Point mutations in an antibody Fv modelled against RNA polymerase subunit omega

The target was DNA-directed RNA polymerase subunit omega from an unclassified Sulfurovum: MLKTEQLTAMALERVSHDRYLLAKAVGIRAKELADGARPYVKADPKLYKFVDIALAEIAEGKIEIIFER

The starting Fv, with heavy chain (HC) and light chain (LC) each numbered sequentially, was: VH: QVQLVQSGGEVKKPGASVKVSCKASGYTFTDYYMSWVRQAPGQGLEWMGWISPYDGTTNYEQKFQGRVTMTTDTSTGTAYMELRSLTSDDTAVYYCARDGEYYSPDGIAYVMDVWGQGTTVTVSS VL: DIQLTQSPDSLAVSLGERATINCKSSQSLGAIKVIPRSLAWYQQKPGQPPKLLIYWVSDRESGVPDRFSGSGSGTDFTLTISSLQAEDVAVYYCQQEYPNSITFGGGTKVDIK

Structure prediction before any mutation:
């Protein structure tokens, strides 16, 4: 799994550098993973925190963020 | 050759239970989730839940929570779905489907790529 | 929970013509949604189990002819059959995974006109 700095940079590209939107999306997805959702990246929950798994999912484009203002 | 072979059709009375089996072959059984999907006569597909044979974790659709139990026997490569308190609304064809590789190195696509032949369950008085 | 709405419910298309099937998920304005990019399409012929055609919105499963294509993003997705063949008479279902749920569209029946 890539380093958090690299994943954050990739994930920011997915949200047009909206850091608030990214933080909210990561929080939402981390809770879903904690509640038993299947991850879309290869990451053992014993080795990685849910927020790091969620960040990787977004960075790799496996999770799409949808927000209509 | 990947194959899922289901148990034969059943006729049940209201209030009874049914347990459908699904024997997998041609792949490593514990590497994939197994989903159960049903289809009432003339109706669309309805997802019931999935089970991971790796650790026994289950996820049931809310409609079936409390009435369904999904289990596996890893020694035989067989998945089971039991539906309790049957009503006529449960008359359907029940499918097992291989659903996404749990530890795949090739990426995570949770899709039902191999389906069993279906098991017809008829609930009538 | 998110609903998938397919349209049309049925369509009749002449052999060799284009068939277009739409799949739309429900939307909540002002809410942030995180959705796996997992939209898939299945074909079901009479008396048979469903067969996977398209996964990840646009990727064809092995053995699926080039005339089948998937597209879309966000909440709006399309399955296109560019030149309908007789063997394409079937019901088509979209499918999307959400946290703790998998949802199928209601299906679209495709017939020869």
């Amino acid at each position: 799994m890539l380093k958090t700095e690299q994943l954050t940079a990739m994930a920011l590209e997915r949200v047009s550098h909206d850091r608030y939107l990214l933080a909210k999306a990561v929080g939402i997805r981390a809770k879903e993973l904690a509640d038993g959702a299947r991850p879309y990246v290869k990451a053992d929950p014993k080795l990685y925190k849910f927020v790091d798994i969620a960040l990787a999912e977004i960075a790799e484009g496996k999770i799409e963020i949808i927000f209509e203002r | 050759q990947v194959q899922l072979v289901q148990s034969g059709g059943e006729v049940k009375k209201p209030g009874a239970s049914v347990k459908v089996s699904c024997k997998a072959s041609g792949y490593t059984f514990t590497d994939y989730y197994m989903s159960w999907v049903r289809q009432a006569p003339g109706q669309g597909l309805e997802w019931m839940g999935w089970i991971s044979p790796y650790d026994g974790t289950t996820n049931y659709e809310q409609k079936f929570q409390g009435r369904v139990t999904m289990t596996t026997d890893t020694s035989t490569g067989t998945a089971y779905m039991e539906l309790r308190s049957l009503t006529s609304d449960d008359t359907a064809v029940y499918y097992c489907a291989r659903d996404g590789e749990y530890y795949s190195p090739d990426g995570i696509a949770y899709v039902m790529d191999v389906w069993g032949q279906g098991t017809t369950v008829t609930v009538s008085s | 929970d998110i609903q998938l709405t397919q349209s049309p419910d049925s369509l009749a298309v002449s052999l060799g013509e284009r068939a277009t099937i739409n799949c739309k998920s429900s939307q909540s304005l002002g809410a942030i949604k995180v959705i796996p990019r997992s939209l898939a399409w299945y074909q079901q012929k009479p008396g048979q189990p469903p067969k996977l055609l398209i996964y990840w919105v646009s990727d064809r499963e092995s053995g699926v002819p080039d005339r089948f294509s998937g597209s879309g993003s966000g909440t709006d997705f399309t399955l296109t059959i560019s030149s309908l063949q007789a063997e394409d008479v079937a019901v088509y279902y979209c499918q999307q995974e959400y946290p703790n749920s998998i949802t199928f569209g209601g299906g679209t029946k495709v017939d020869i006109k």

All structures and effects on binding reported here came from computation rather than experiment.

Relative to the starting baseline, HC Y102V made the Fv an equivalent predicted binder. Neither tyrosine nor valine at this CDR-H3 position held a lasting contact with the target, which probably explained the tolerance. The baseline was unchanged.

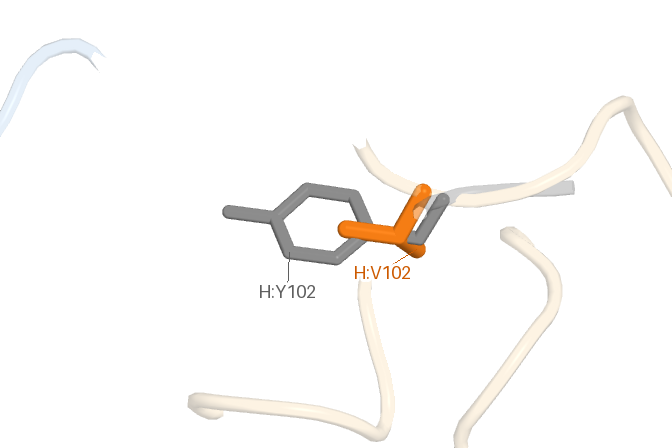
HC Y102V, with the old side chain gray and the new one orange; target residues, blue in the close-ups, are too distant to appear here. Throughout, dashed lines are the polar contacts of just the one model drawn; only those that persist from model to model count as bonds in the text.

Versus the baseline, the HC Y33D mutant was predicted to be a far weaker binder. Tyr33 in CDR-H1 had packed against target Arg38, whereas aspartate formed a salt bridge with it. The result suggested that a broad ring against the arginine was worth more here than an opposite charge, which is costly to strip of water.

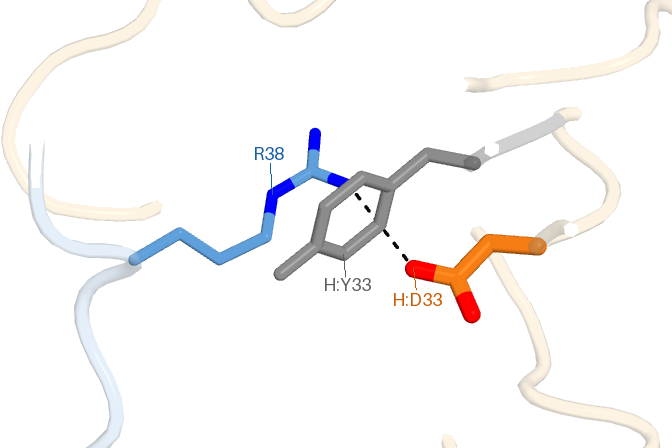
HC Y33D beside target Arg38.

The LC S38N mutation boosted predicted affinity and was adopted into the baseline. Ser38 in CDR-L1 had rested against target Tyr40. The longer asparagine kept that contact and added a hydrogen bond, a plausible source of the gain. The loop also adjusted, with LC Ala31 replacing Gly30 as the backbone partner of target Glu68.

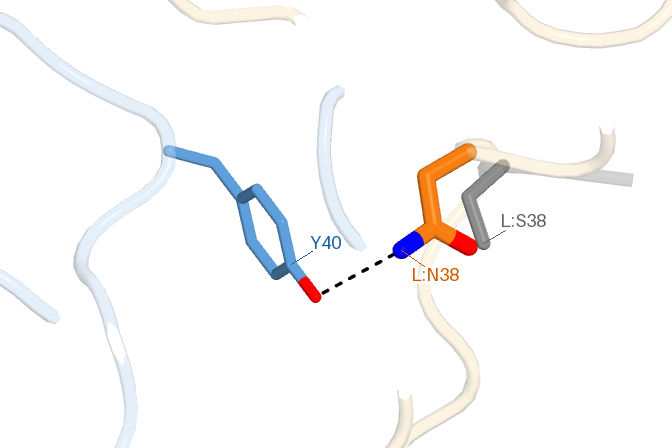
LC S38N beside target Tyr40.

Once LC E97D was introduced, the modelled interaction weakened, and the mutation was dropped. Like glutamate, aspartate at this CDR-L3 position formed a salt bridge with target Arg38 and a hydrogen bond from its backbone to target Tyr40. However, LC Asn38 lost its bond to Tyr40, so shortening the side chain may have disturbed the arrangement around that ring.

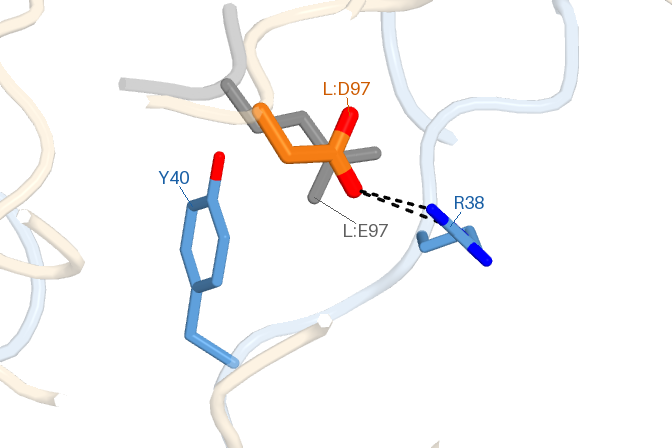
LC E97D with target Arg38 and Tyr40.

Relative to the baseline, HC I108F + LC G30V made the Fv a much poorer predicted binder. HC Ile108 in CDR-H3 had packed against target Tyr40 and Val41, but phenylalanine found no stable partner. Valine at LC 30 in CDR-L1, where glycine had been out of contact, only grazed target Glu68. LC Tyr98 also lost its hold on target Glu32. A poorly fitting ring or a stiffened CDR-L1 could have been responsible, and the two could not be separated.

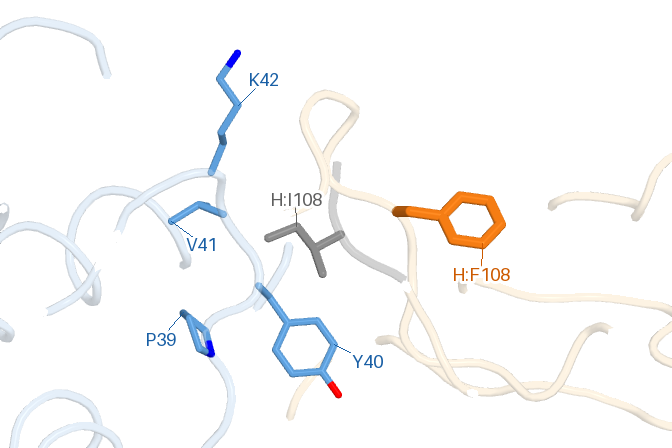
HC I108F, one of the paired mutations, near target Pro39, Tyr40, Val41 and Lys42.

Versus the baseline, the HC I108L mutant was probably an equally good binder. Leucine, an aliphatic residue of the same size, reproduced the packing against target Tyr40 and Val41, so the position of the branch seemed unimportant. Isoleucine was retained.

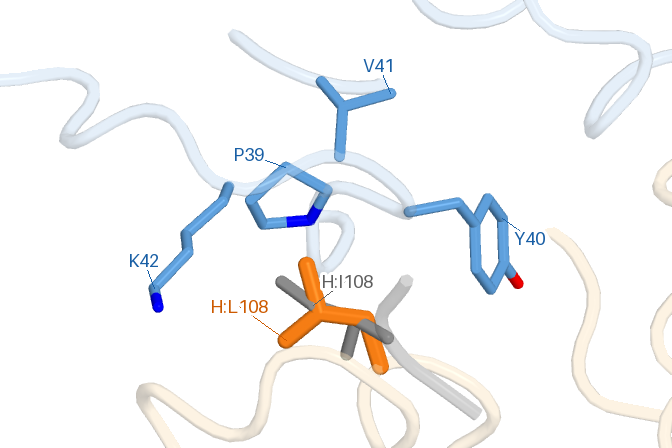
HC I108L near target Pro39, Tyr40, Val41 and Lys42.

The LC I35P mutation severely compromised predicted affinity. Ile35 in CDR-L1 had paired its backbone with target Glu64 and lain against Ile66, both on a target strand. Proline kept a backbone bond and touched both residues, but LC Ala31 lost its contacts with target Phe67 and Glu68, and LC Lys33 its packing with Glu68. Proline has a constrained backbone and no amide hydrogen, and it probably distorted the loop's course along the strand.

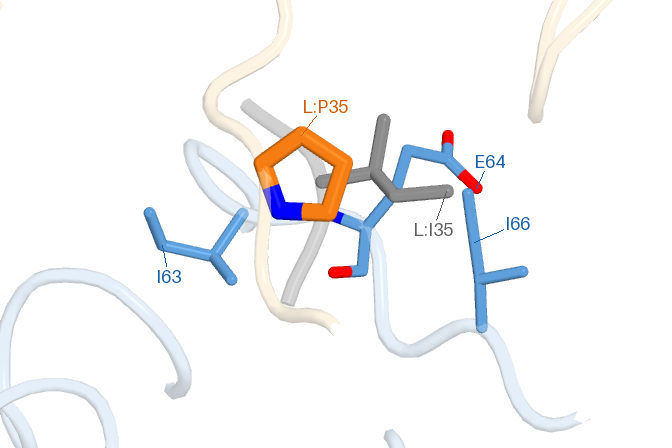
LC I35P alongside target Ile63, Glu64 and Ile66.

Once HC D55Y + HC Y110R was introduced, the modelled interaction weakened sharply. Tyrosine at position 55 in CDR-H2 gave up the aspartate's salt bridge with target Lys46 and made no replacement contact. In CDR-H3, Tyr110 had covered target Arg38, Pro39 and Tyr40. Arginine kept the hydrogen bond to the Pro39 backbone but packed only against Arg38, bringing two positive charges together, and HC Trp50 lost contact with Arg38. The broken salt bridge and the repulsion were both plausible causes.

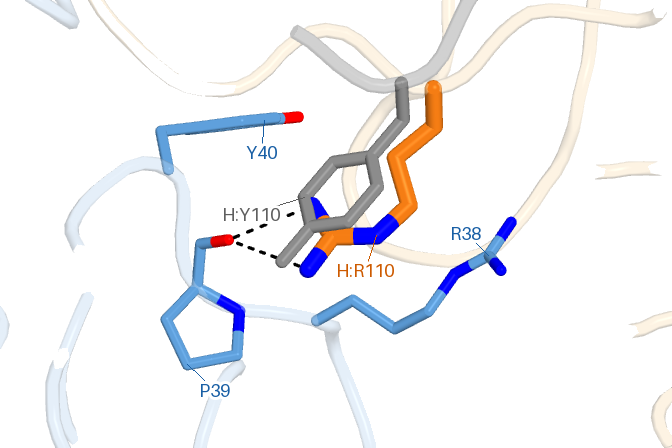
HC Y110R, one of the paired mutations, with target Arg38, Pro39 and Tyr40.

Relative to the baseline, HC Y110L + LC V34I made the Fv a better predicted binder, and both mutations were carried forward. HC Leu110 packed against target Arg38 and Tyr40 but lost the contacts with Pro39. LC Ile34 in CDR-L1 met the same target residues as valine: Ile28 and Arg29 on a helix and Ile63 on the strand. Its extra carbon may have filled that site more fully, although neither mutation was tested alone. The gain came even though LC Asn38 no longer touched Tyr40.

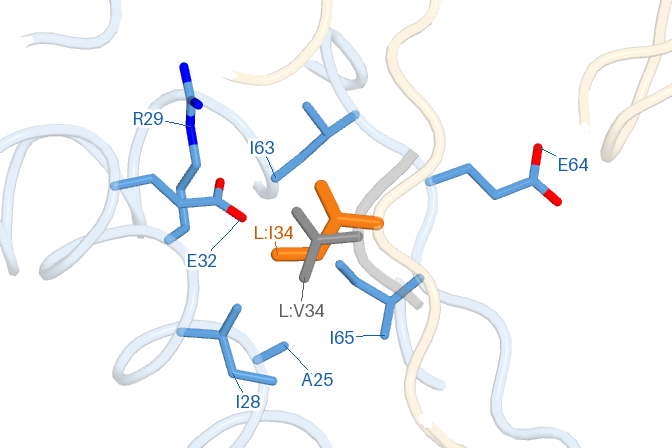
LC V34I, one of the paired mutations, among target Ala25, Ile28, Arg29, Glu32, Ile63, Glu64 and Ile65.

Versus the new baseline, the LC Y98F mutant was probably the weaker binder. Tyr98 in CDR-L3 had hydrogen-bonded to target Glu32 and packed against it. Phenylalanine did neither, suggesting that the hydroxyl held the ring against this acidic helix residue.

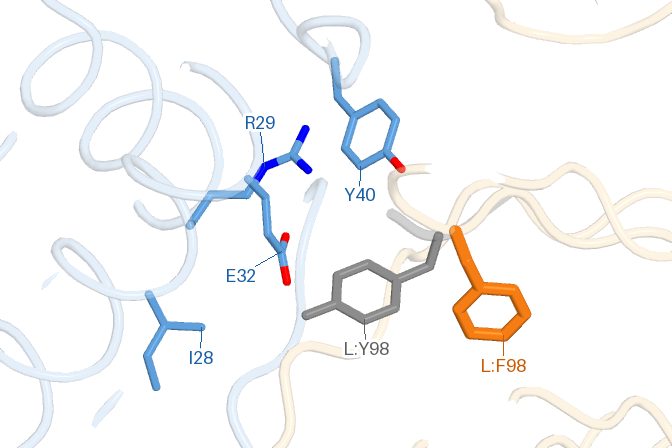
LC Y98F near target Ile28, Arg29, Glu32 and Tyr40.

The LC R37Y mutation greatly reduced predicted affinity. Arg37 in CDR-L1 had paired its backbone with target Lys62, packed against Lys62 and Ile63, and formed a salt bridge with Glu64. Tyrosine could not supply that charge, but the mutant could not be placed reliably on the target, so any structural explanation remained tentative.

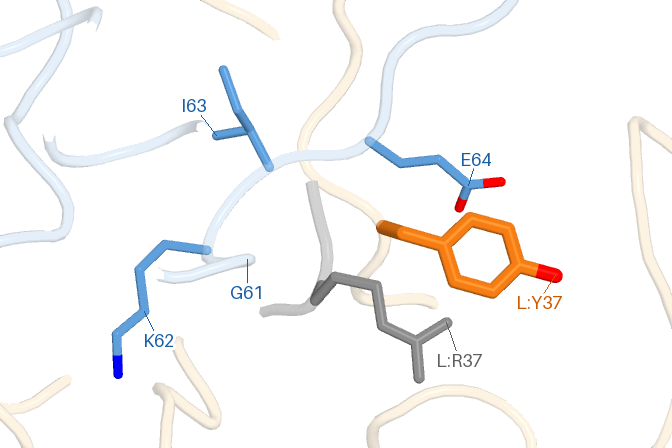
LC R37Y near target Gly61, Lys62, Ile63 and Glu64.

Once LC P99K was introduced, the modelled interaction strengthened, and this mutant became the baseline. Both proline and lysine at this CDR-L3 position packed against target Glu32. A positive charge near the glutamate or a more flexible backbone may have helped, but lysine formed no salt bridge, and its contacts alone did not explain the gain. Elsewhere, target Arg38 lost its salt bridges with HC Asp99 and LC Glu97 and gained a hydrogen bond with HC Tyr33, while LC Glu97 added one to target Tyr40.

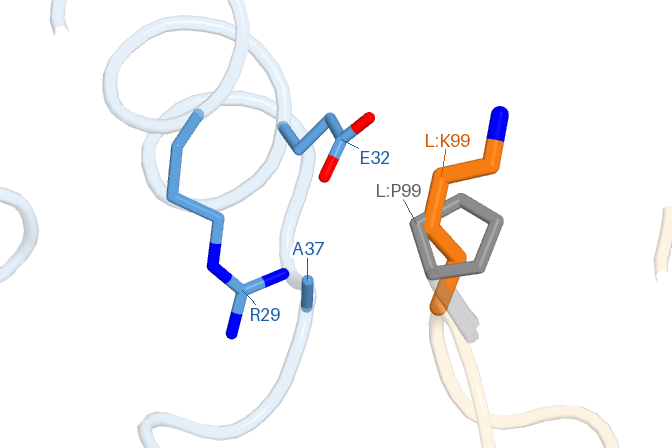
LC P99K near target Arg29, Glu32 and Ala37.

Relative to the baseline, HC G107D left the Fv an equivalent predicted binder and was not kept. Gly107 in CDR-H3 had only brushed target Lys42, and aspartate engaged no target residue consistently. The bond between HC Tyr33 and target Arg38 disappeared at no evident cost.

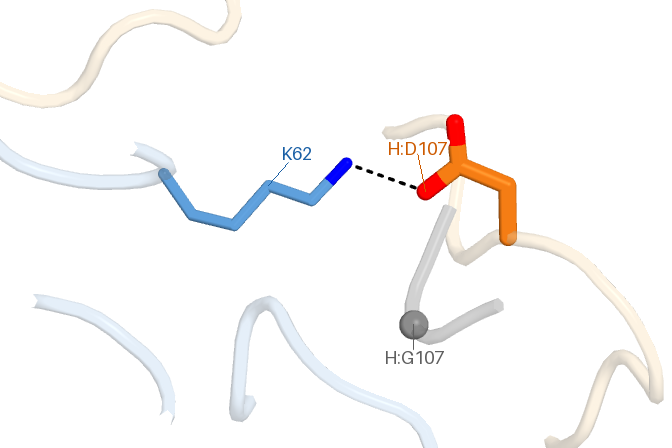
HC G107D near target Lys62, with the old binder superimposed on the new pose.

Versus the baseline, the HC Y33F mutant was probably an equally good binder, and tyrosine stayed. Phenylalanine lost the hydrogen bond to target Arg38 but still packed against it. Together with the aspartate mutant, this implied that the ring mattered more than the hydroxyl.

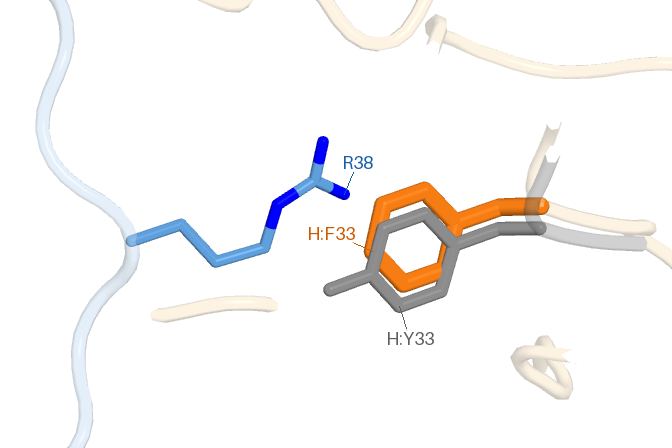
HC Y33F beside target Arg38.

The LC E97T mutation severely compromised predicted affinity. Threonine preserved the backbone hydrogen bond to target Tyr40 but lost the glutamate's side-chain bond and packing there. LC Asn100 also lost its bond to the backbone of target Arg38. Since aspartate had failed to match glutamate despite sharing its charge, this position appeared to need reach as well as polarity.

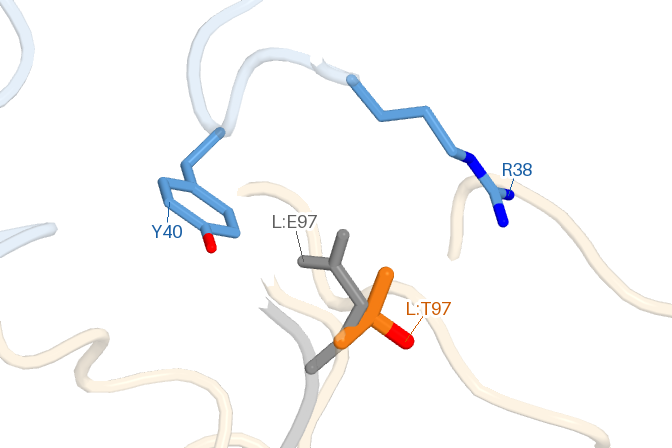
LC E97T with target Arg38 and Tyr40.

Once LC I34T was introduced, the modelled interaction weakened greatly, and isoleucine was retained. Threonine still met target Ile28 and Ile63 but contacted Ala25 instead of Arg29. Valine and isoleucine had both been accommodated here, so the likely problem was a hydroxyl placed in a largely nonpolar site.

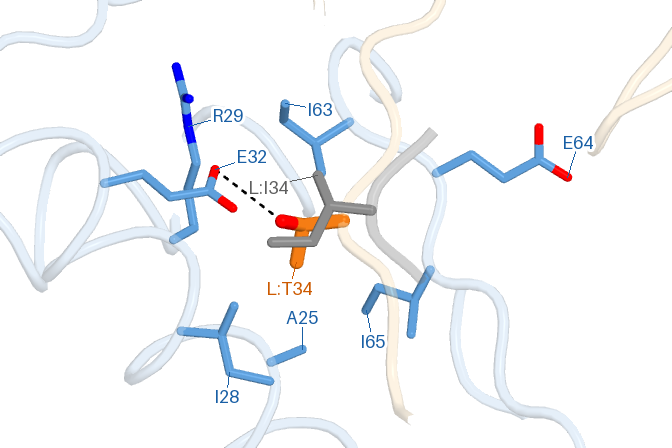
LC I34T among target Ala25, Ile28, Arg29, Glu32, Ile63, Glu64 and Ile65.

The best design carried HC Y110L + LC V34I + LC S38N + LC P99K. It had a confidently modelled interface and was predicted to bind far better than the starting Fv.

Its sequence was: VH: QVQLVQSGGEVKKPGASVKVSCKASGYTFTDYYMSWVRQAPGQGLEWMGWISPYDGTTNYEQKFQGRVTMTTDTSTGTAYMELRSLTSDDTAVYYCARDGEYYSPDGIALVMDVWGQGTTVTVSS VL: DIQLTQSPDSLAVSLGERATINCKSSQSLGAIKIIPRNLAWYQQKPGQPPKLLIYWVSDRESGVPDRFSGSGSGTDFTLTISSLQAEDVAVYYCQQEYKNSITFGGGTKVDIK

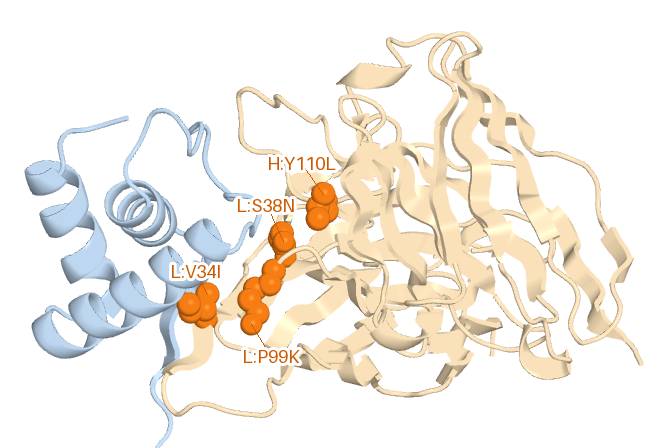
The final complex, with the target pale blue, the binder pale orange and the side chains that differ from the start as orange spheres.

Overall, the predictions favored an interface carried mainly by the light chain. In CDR-L1, LC Ala31, Lys33, Ile35 and Arg37 paired their backbones with target Glu68, Ile66, Glu64 and Lys62, respectively, while LC Ile32 and Ile34 packed against the helix around target Ile28. This stretch favored an aliphatic side chain at LC 34 and arginine at LC 37, facing Glu64. In CDR-L3, the preferred residues were the long glutamate at LC 97 for target Tyr40, and tyrosine at LC 98 and lysine at LC 99 for target Glu32. Asparagine helped at LC 38, although its contact did not persist. Target Arg38 was best served by an aromatic ring at HC 33 and was also compatible with leucine at HC 110, whereas HC 102 and 107 tolerated the changes tried.

The predictions argued against proline at LC 35, a polar residue at LC 34, tyrosine at LC 37, shorter side chains at LC 97, loss of the hydroxyl at LC 98 and aspartate at HC 33. Arginine at HC 110 and phenylalanine at HC 108 were also suspect, although each was tested only alongside another mutation.